The target is the ferredoxin-type protein NapF from Actinobacillus, possibly just one domain of it.

Target sequence: MLGKNKLPPLEFTPRVFSRRELFTGFFRHAQPNRSQLRIENRPPFAAPEHLFQAACDGCGKCVTACPMGVIDIRRQQAVLDLTFSACTLCGKCAENCPTQALHLSFKKDTELRPQFSTACLHTKGQPCDSCIQSCPQQAISPELTINHDLCNGCGECKQACLLAAVSLKGTN

Starting binder sequence: SKKYRRFIKRYFRELRKINSEELFERFEKKFSKQLKKMKKRMSKEELEEFKEDVQEMFREEERDGENGEKIGKLKEVVEKILN

A model of the two together, with the target as the first chain:
Amino acid sequence: MLGKNKLPPLEFTPRVFSRRELFTGFFRHAQPNRSQLRIENRPPFAAPEHLFQAACDGCGKCVTACPMGVIDIRRQQAVLDLTFSACTLCGKCAENCPTQALHLSFKKDTELRPQFSTACLHTKGQPCDSCIQSCPQQAISPELTINHDLCNGCGECKQACLLAAVSLKGTN
Amino acid sequence: SKKYRRFIKRYFRELRKINSEELFERFEKKFSKQLKKMKKRMSKEELEEFKEDVQEMFREEERDGENGEKIGKLKEVVEKILN
Repeated sequence: MLGKNKLPPLEFTPRVFSRRELFTGFFRHAQPNRSQLRIENRPPFAAPEHLFQAACDGCGKCVTACPMGVIDIRRQQAVLDLTFSACTLCGKCAENCPTQALHLSFKKDTELRPQFSTACLHTKGQPCDSCIQSCPQQAISPELTINHDLCNGCGECKQACLLAAVSLKGTN
Repeated sequence: SKKYRRFIKRYFRELRKINSEELFERFEKKFSKQLKKMKKRMSKEELEEFKEDVQEMFREEERDGENGEKIGKLKEVVEKILN
């Protein structure tokens, strides 16, 4: 009988991956279908979600390090919150992450992209370019299409919109 | 509290772009809604620090700006929500 109380050896070894394995990116190449959807918005420079969850211990050093104050801790893990401010992609969160759940070798991208609601003046035929003018990557066309290669998910467009017509959503 | 100070500064910057009563009414509603969310997330100590910071930021903006009427309306909103 293979009872659940018989052998929990993996449950007694809390470390699953070394920080070096996360840093070298072996899992990005070896398992192409291991991409997982983010369960929370993550700071930029985040390891892939399954590795992030394994590595982040909720220590809060990234919260203290963020000059924009856009990182919080939820369920003992770092989350990105762009409600009140934008991310500058400065990397200070990753520089101060002791577990390397955040690391400068990971993508310089929050993985968030803008979406425009019916509150937008463009949908009402009125001129407005506040989000376009505020985008530091020039990723927003006059037709409000997003160049996903240029956008890094900073959230400046959300902060610039006077009508709260911009939301930030994950790309998956 | 850096994000809260940056939030207020951004609103002052965006206020200068408003040239109609309709846009100001929508701006004020957005400001009120966000300020209520900020207050809900603050501790008692953070709120008291923020009240002092906001008073100074309004004083600086009143000194520099042509938008005295709009600044006065936003100041009333802040006082109502934070108190």

Every structure and every verdict on binding here comes from prediction, not measurement.

The first mutant combines F7I and R10E in the binder's first helix with M38L in its second. The starting design, our current lead, has no reliable placement on the target, so these residues have no known partners. With the three applied, predicted binding is reduced. The mutant also lacks a reliable placement, leaving no contacts to explain the result.

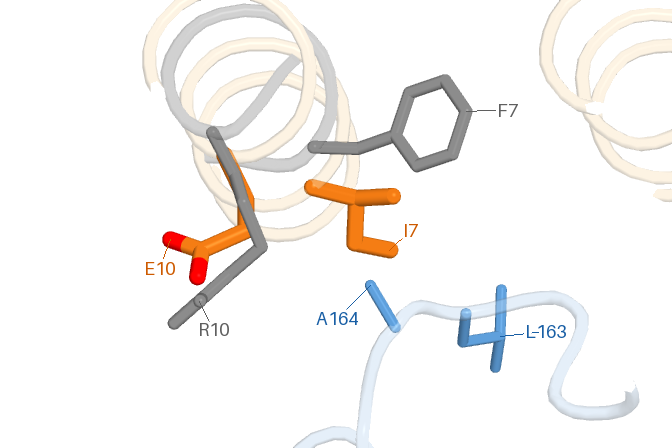
Binder mutations R10E and F7I with target L163 and A164, the old binder laid onto the new pose; old side chains are gray, new ones orange and target residues blue. Dashes in these pictures mark polar contacts in a single prediction; the text goes by what most predictions agree on, which may be fewer bonds.

Next come K3F and E14H in helix 1 and R26K in helix 2, again with no established contacts. Provided these are present, the binder's hold is expected to loosen. The pose stays uncertain and offers no explanation.

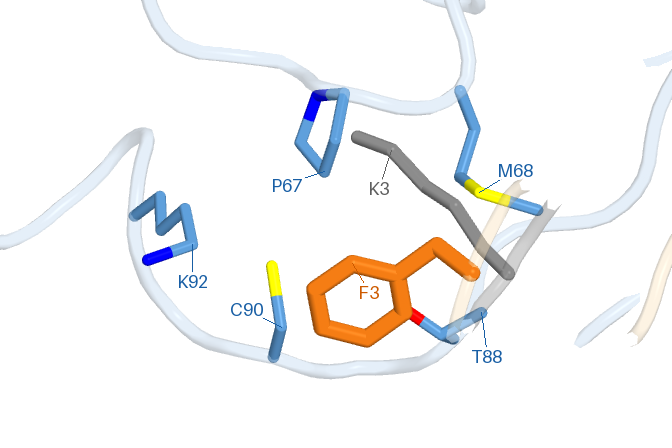
K3F with target P67, M68, T88, C90 and K92, the old binder laid onto the new pose.

R10K, I18K and F27M alter helix 1, the following loop and helix 2, where partners are still unknown. They leave the modelled hold looser than the current lead's. Two hydrophobic side chains have changed, but without a trustworthy complex none of the mutations can be blamed.

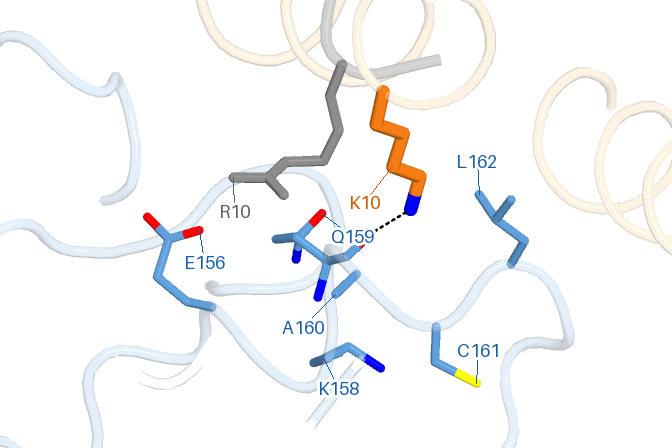
R10K with target E156 and the stretch from K158 to L162.

M38I alone swaps a flexible methionine, of unknown contacts, for a β-branched residue. This variant's computed affinity is lower than the current lead's. No convincing pose emerges; isoleucine's weaker preference for helices is one possible cause.

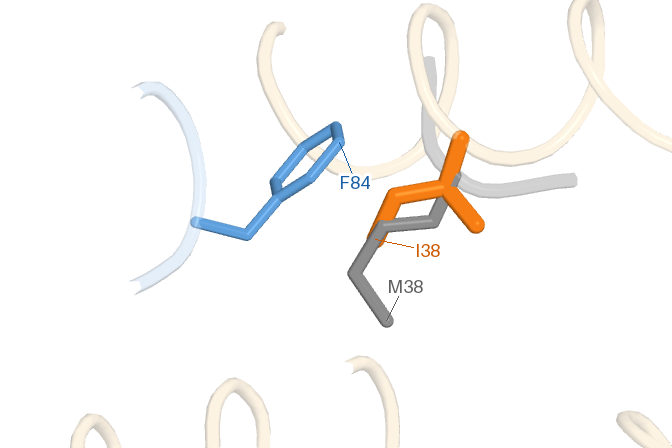
M38I with target F84.

F27L replaces an aromatic ring in helix 2, also without an assigned partner, by a smaller aliphatic group. For this variant, predicted affinity rises sharply. The binder now has a credible pose, with its L27 resting against L162 in a target loop. Leucine probably fits there, or lets the helices settle, in a way the rigid ring does not. F27L is carried forward in the new lead.

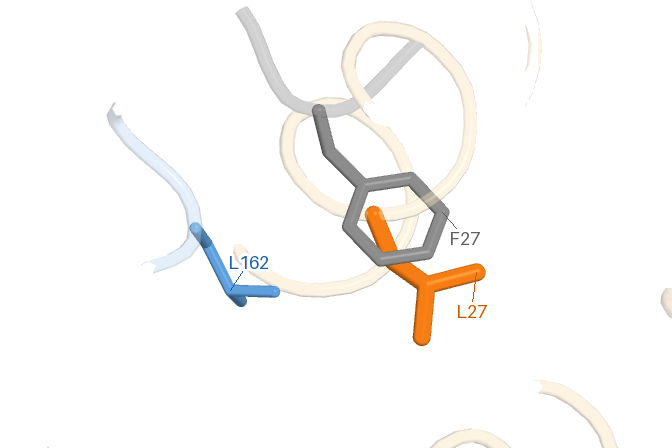
F27L with target L162.

The next mutant carries R6I, E14M and E22F. Binder R6 lies against target M68 and hydrogen-bonds to the backbone of P67, while binder E14 and E22 have no lasting contacts. Against the target, the trio makes for a better predicted binder. I6 keeps the M68 contact without the hydrogen bond, M14 grazes target Q159 and L162, and F22 finds no steady partner. Nonpolar side chains plausibly suit M68 and L162 better than charged ones, though credit cannot be divided. All three join the lead.

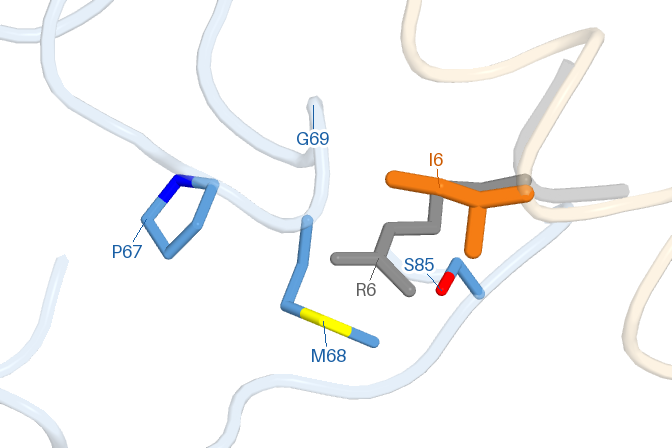
R6I with target P67, M68, G69 and S85.

Now consider L27F, K30S and R41D. Binder L27 and K30 both lean on target L162, and K30 hydrogen-bonds to the backbone of K158, Q159 and C161. Binder R41 forms a salt bridge with target D81 and touches F84, close to the like-charged R74. With these mutations applied, binding is presumably much reduced. F27 still meets L162, but S30 only brushes target A164, D41 disengages, and binder Q34 loses its contacts too. Serine is probably too short to replace lysine's bonds, and aspartate has the wrong charge for D81.

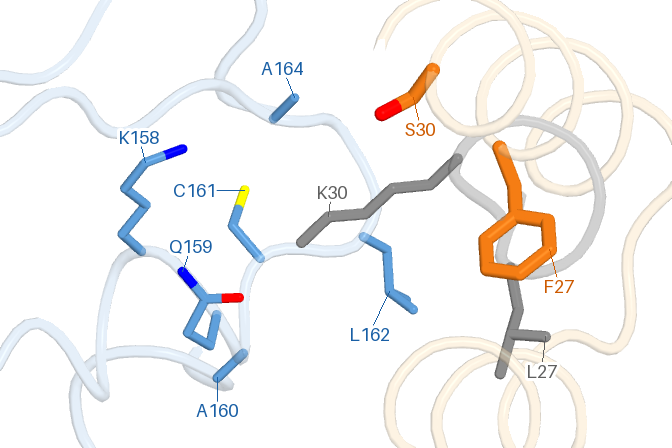
K30S and L27F with target K158 through L162, and A164.

Q34G removes a helix 2 side chain that hydrogen-bonds to the backbone of target T83 and lies against F84. Provided glycine is there, the hold is predicted to loosen. G34 scarcely reaches F84, although binder Y4 now meets that ring. In this sequence, the new contact apparently does not repay the lost bond and packing.

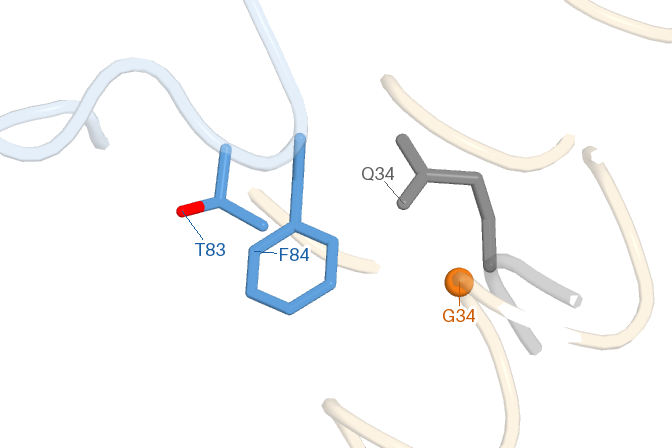
Q34G with target T83 and F84.

R10N, Q34W and M38W come together. Binder R10 pairs with E156 and rests on Q159 in a target helix; binder Q34 engages T83 and F84, and M38 also touches F84. The mutations leave the computed hold far looser than the current lead's. The pose itself becomes unreliable. Asparagine cannot form the salt bridge, and two tryptophans may crowd F84, but these remain guesses.

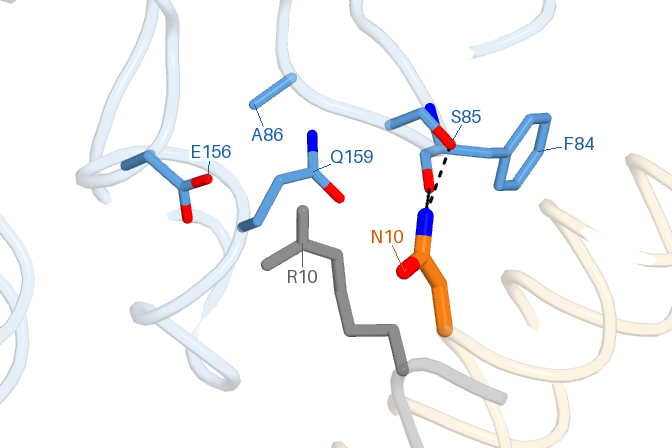
R10N with target F84, S85, A86, E156 and Q159.

In the mutant I6M, M14Q, K30V, the outgoing residues touch target M68, skim Q159 and L162, and bond to the backbone beside L162, respectively. Its predicted affinity is much lower than the current lead's. M6 still meets M68, Q14 lies against target A160 and L162, and V30 against L163 and A164. Binder Q34 loses its bond to T83. Nonpolar contact seems a poor substitute for lysine's amino group, which can donate hydrogen bonds to backbone carbonyls.

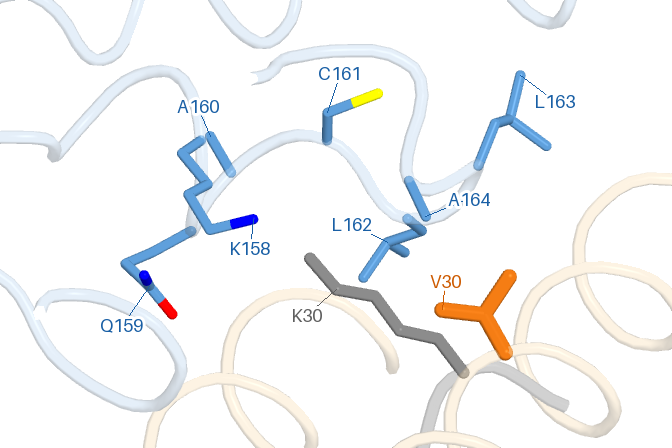
K30V with target K158 through A164.

M14N, K30Y and R41N change the binder's light contact with Q159 and L162, its backbone-bonding lysine and its partner for D81. For this variant, modelled affinity falls steeply. N14 touches target L162, Y30 moves to A164, and N41 holds nothing. Binder K3 and Y4 gain contact with target F84, while K37 loses it and Q34 loses its T83 bond. Removing the polar anchors at 30 and 41 is again the likely cost.

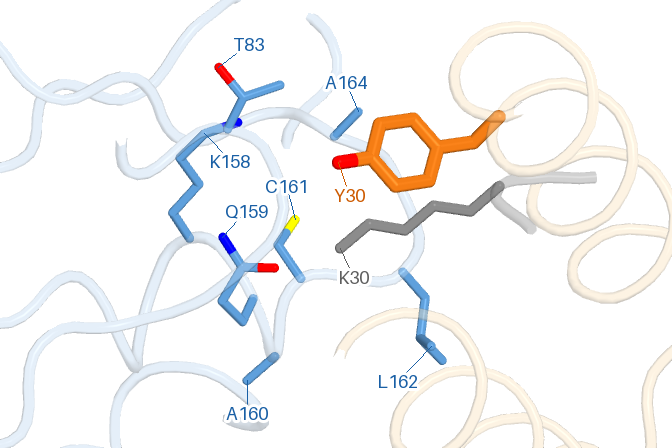
K30Y with target T83, K158 through L162, and A164.

R26A, Q34F and K37E all lie in helix 2. Binder R26 covers target L162 and L163, Q34 engages T83 and F84, and K37 flanks F84. Together they make for a worse predicted binder. A26 retains only L162, F34 and E37 both touch F84, and binder F7 gains target S85. The T83 bond is gone, as are binder K30's bonds to K158 and Q159, suggesting that the helix sits less well.

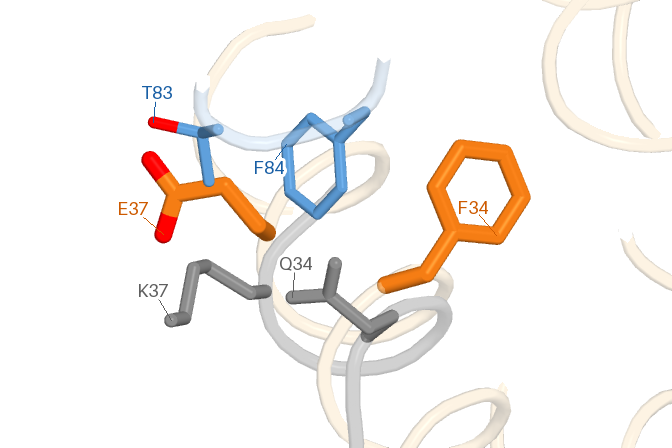
Q34F and K37E with target T83 and F84.

Take K2F, L27W and Q34I. Binder K2, in helix 1, hydrogen-bonds to the backbone of target T64 and C66 and lies against P67; L27 meets L162, and Q34 meets T83 and F84. With these applied, binding is predicted to be greatly reduced. F2 merely skims target C66 through G69. W27 and I34 keep their nonpolar partners, but binder K30 loses its bond to Q159. Phenylalanine cannot donate lysine's hydrogen bonds, and tryptophan may be too bulky at 27.

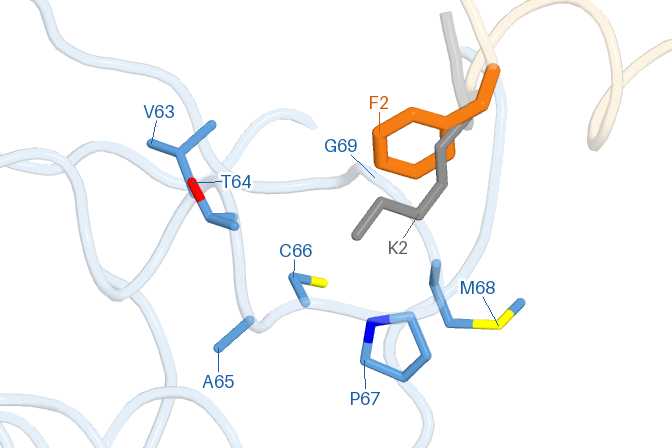
K2F with target V63 through G69.

K2E, R26Y and R41K alter the binder residues facing target T64, C66 and P67, the L162 and L163 pair, and D81 and F84. Provided all three are present, the hold is expected to loosen greatly. Y26 keeps both leucines, and K41 keeps F84 while forming salt bridges with target D72 and D81. E2, however, loses touch with the target. That is the likeliest culprit, since a carboxylate cannot donate hydrogen bonds to backbone carbonyls.

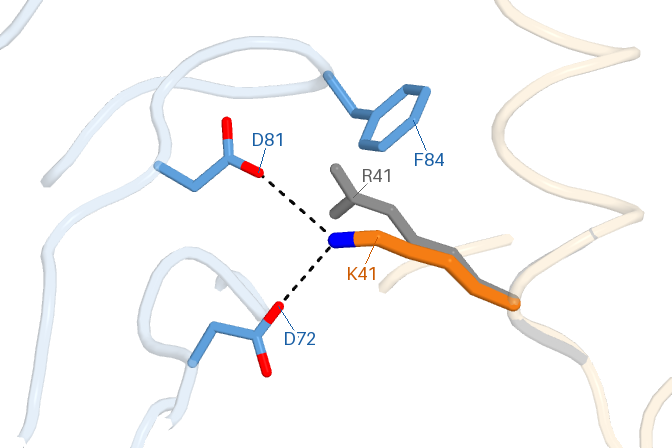
R41K with target D72, D81 and F84, the old binder laid onto the new pose.

L23M, R26K and R41K are conservative mutations. Binder L23 only just reaches target L162, R26 covers L162 and L163, and R41 engages D81 and F84. They leave the predicted hold about as it was. M23 sits more fully against L162, K26 keeps both leucines, and K41 retains D81 but gives up F84. Small gains and losses may cancel, and lysine appears tolerable at 41. The current lead stays.

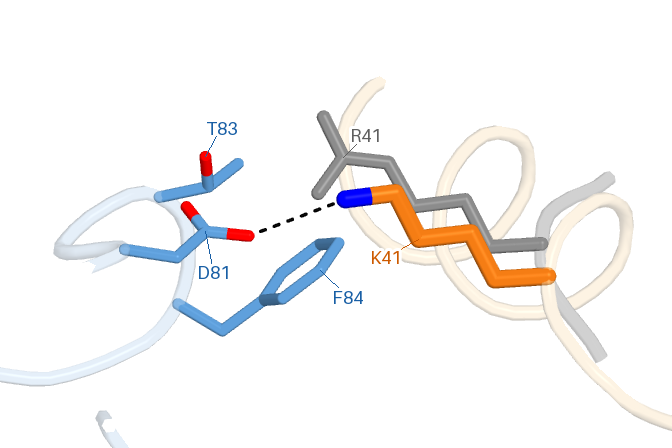
R41K with target D81, T83 and F84.

Another mutant joins L23M with R26A and E79R. Binder L23 and R26 face the same target leucines, while E79, in helix 4, has no steady partner. Its computed affinity is higher than the current lead's. M23 again settles against L162, A26 touches it lightly, and R79 remains unengaged. Methionine's reach may help, but L23M and R26A have each appeared in mutants that did not improve, so the contacts do not fully explain the gain. All three are kept.

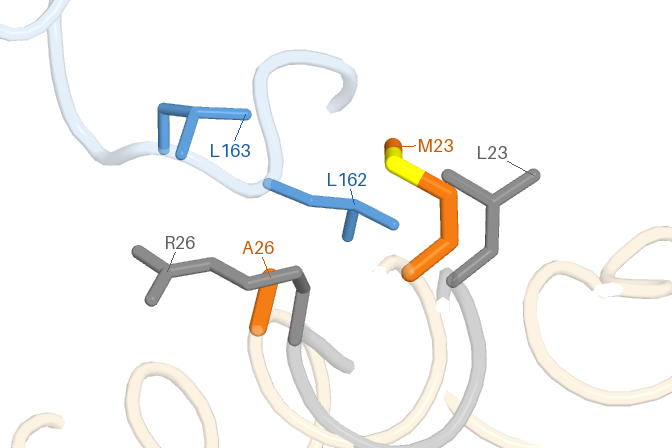
R26A and L23M with target L162 and L163.

Next are Y11Q, Q34G and K37E. Binder Y11, in helix 1, has no lasting contact; Q34 bonds to target T83 and, like K37, touches F84. For this variant, predicted affinity rises. Q11 brushes target L162, G34 grazes F84 and E37 stays against it. Binder K3 gains F84 and M14 gains A160, while K30 loses its K158 bond. Helix 1 may be sitting closer. Q34G was unfavorable alone in an earlier lead, so its effect may depend on its neighbors, or be outweighed here. The three mutations enter the lead.

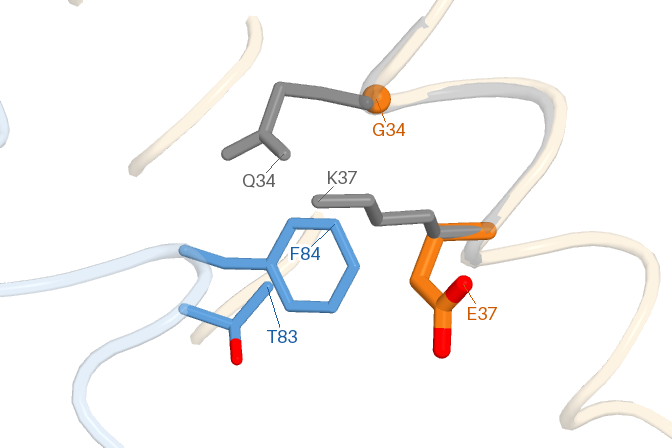
K37E and Q34G with target T83 and F84.

Y4R, M14V and M38I change two binder residues that touch target F84, Y4 and M38, and one that spans A160 and L162. Against the target, they make for a far worse predicted binder. R4 lets go of F84, V14 keeps only L162, and I38 still meets F84. Binder K3 gains a salt bridge with target D81, but I18 and A26 lose L162. Thinner packing around both hydrophobic residues probably outweighs the new charge pair.

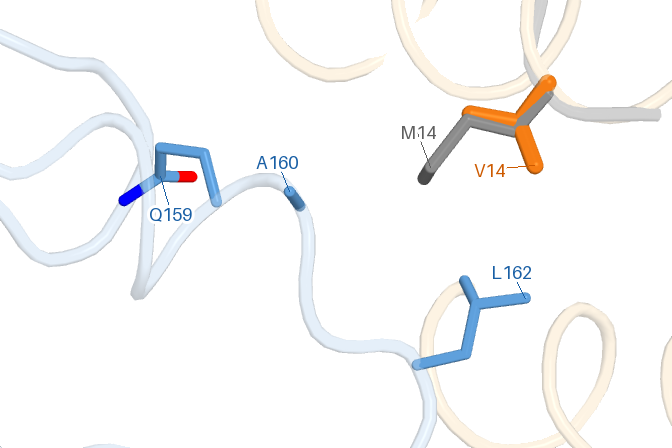
M14V with target Q159, A160 and L162.

The best design overall is therefore the lead carrying R6I, Y11Q, E14M, E22F, L23M, R26A, L27 in place of F27, Q34G, K37E and E79R. It has a confidently modelled interface and is predicted to bind far better than the start.

Final binder sequence: SKKYRIFIKRQFRMLRKINSEFMFEALEKKFSKGLKEMKKRMSKEELEEFKEDVQEMFREEERDGENGEKIGKLKEVVRKILN

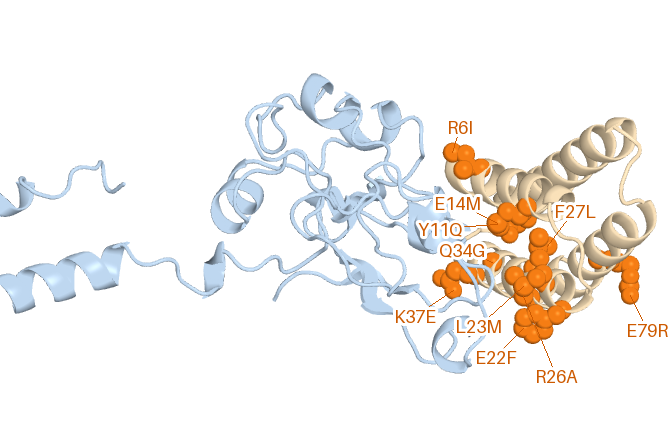
The whole final complex, with the target pale blue, the binder pale orange and side chains that differ from the start as orange spheres.

The predictions favor a binder that surrounds two hydrophobic residues on target loops. Target L162 takes mostly aliphatic side chains: binder M14, I18, M23, A26 and L27, with leucine at 27 the only gain traced to a single mutation. Target F84 takes the binder's aromatic Y4 and F7, flexible M38, and the side chains of K3, E37 and R41. At the edges, binder I6 covers target M68 and F22 meets L121.

Around that packing, the models favor long, positively charged side chains. Binder K2 and K30 bond to the target backbone, at T64 and C66 and at Q159 and C161. Binder K3 pairs with target D72, R10 with E156, and arginine, or possibly lysine, at 41 with D81.

The predictions argue against replacing lysine at binder position 2 or 30, removing the positive charge at 10 or 41, placing aromatic rings at 27 or bulky hydrophobic groups at 34, and putting isoleucine at 38. Most of these warnings come from combined mutations, so they are inferences, and position 34 shows that the same mutation can appear in both a predicted loss and a predicted gain.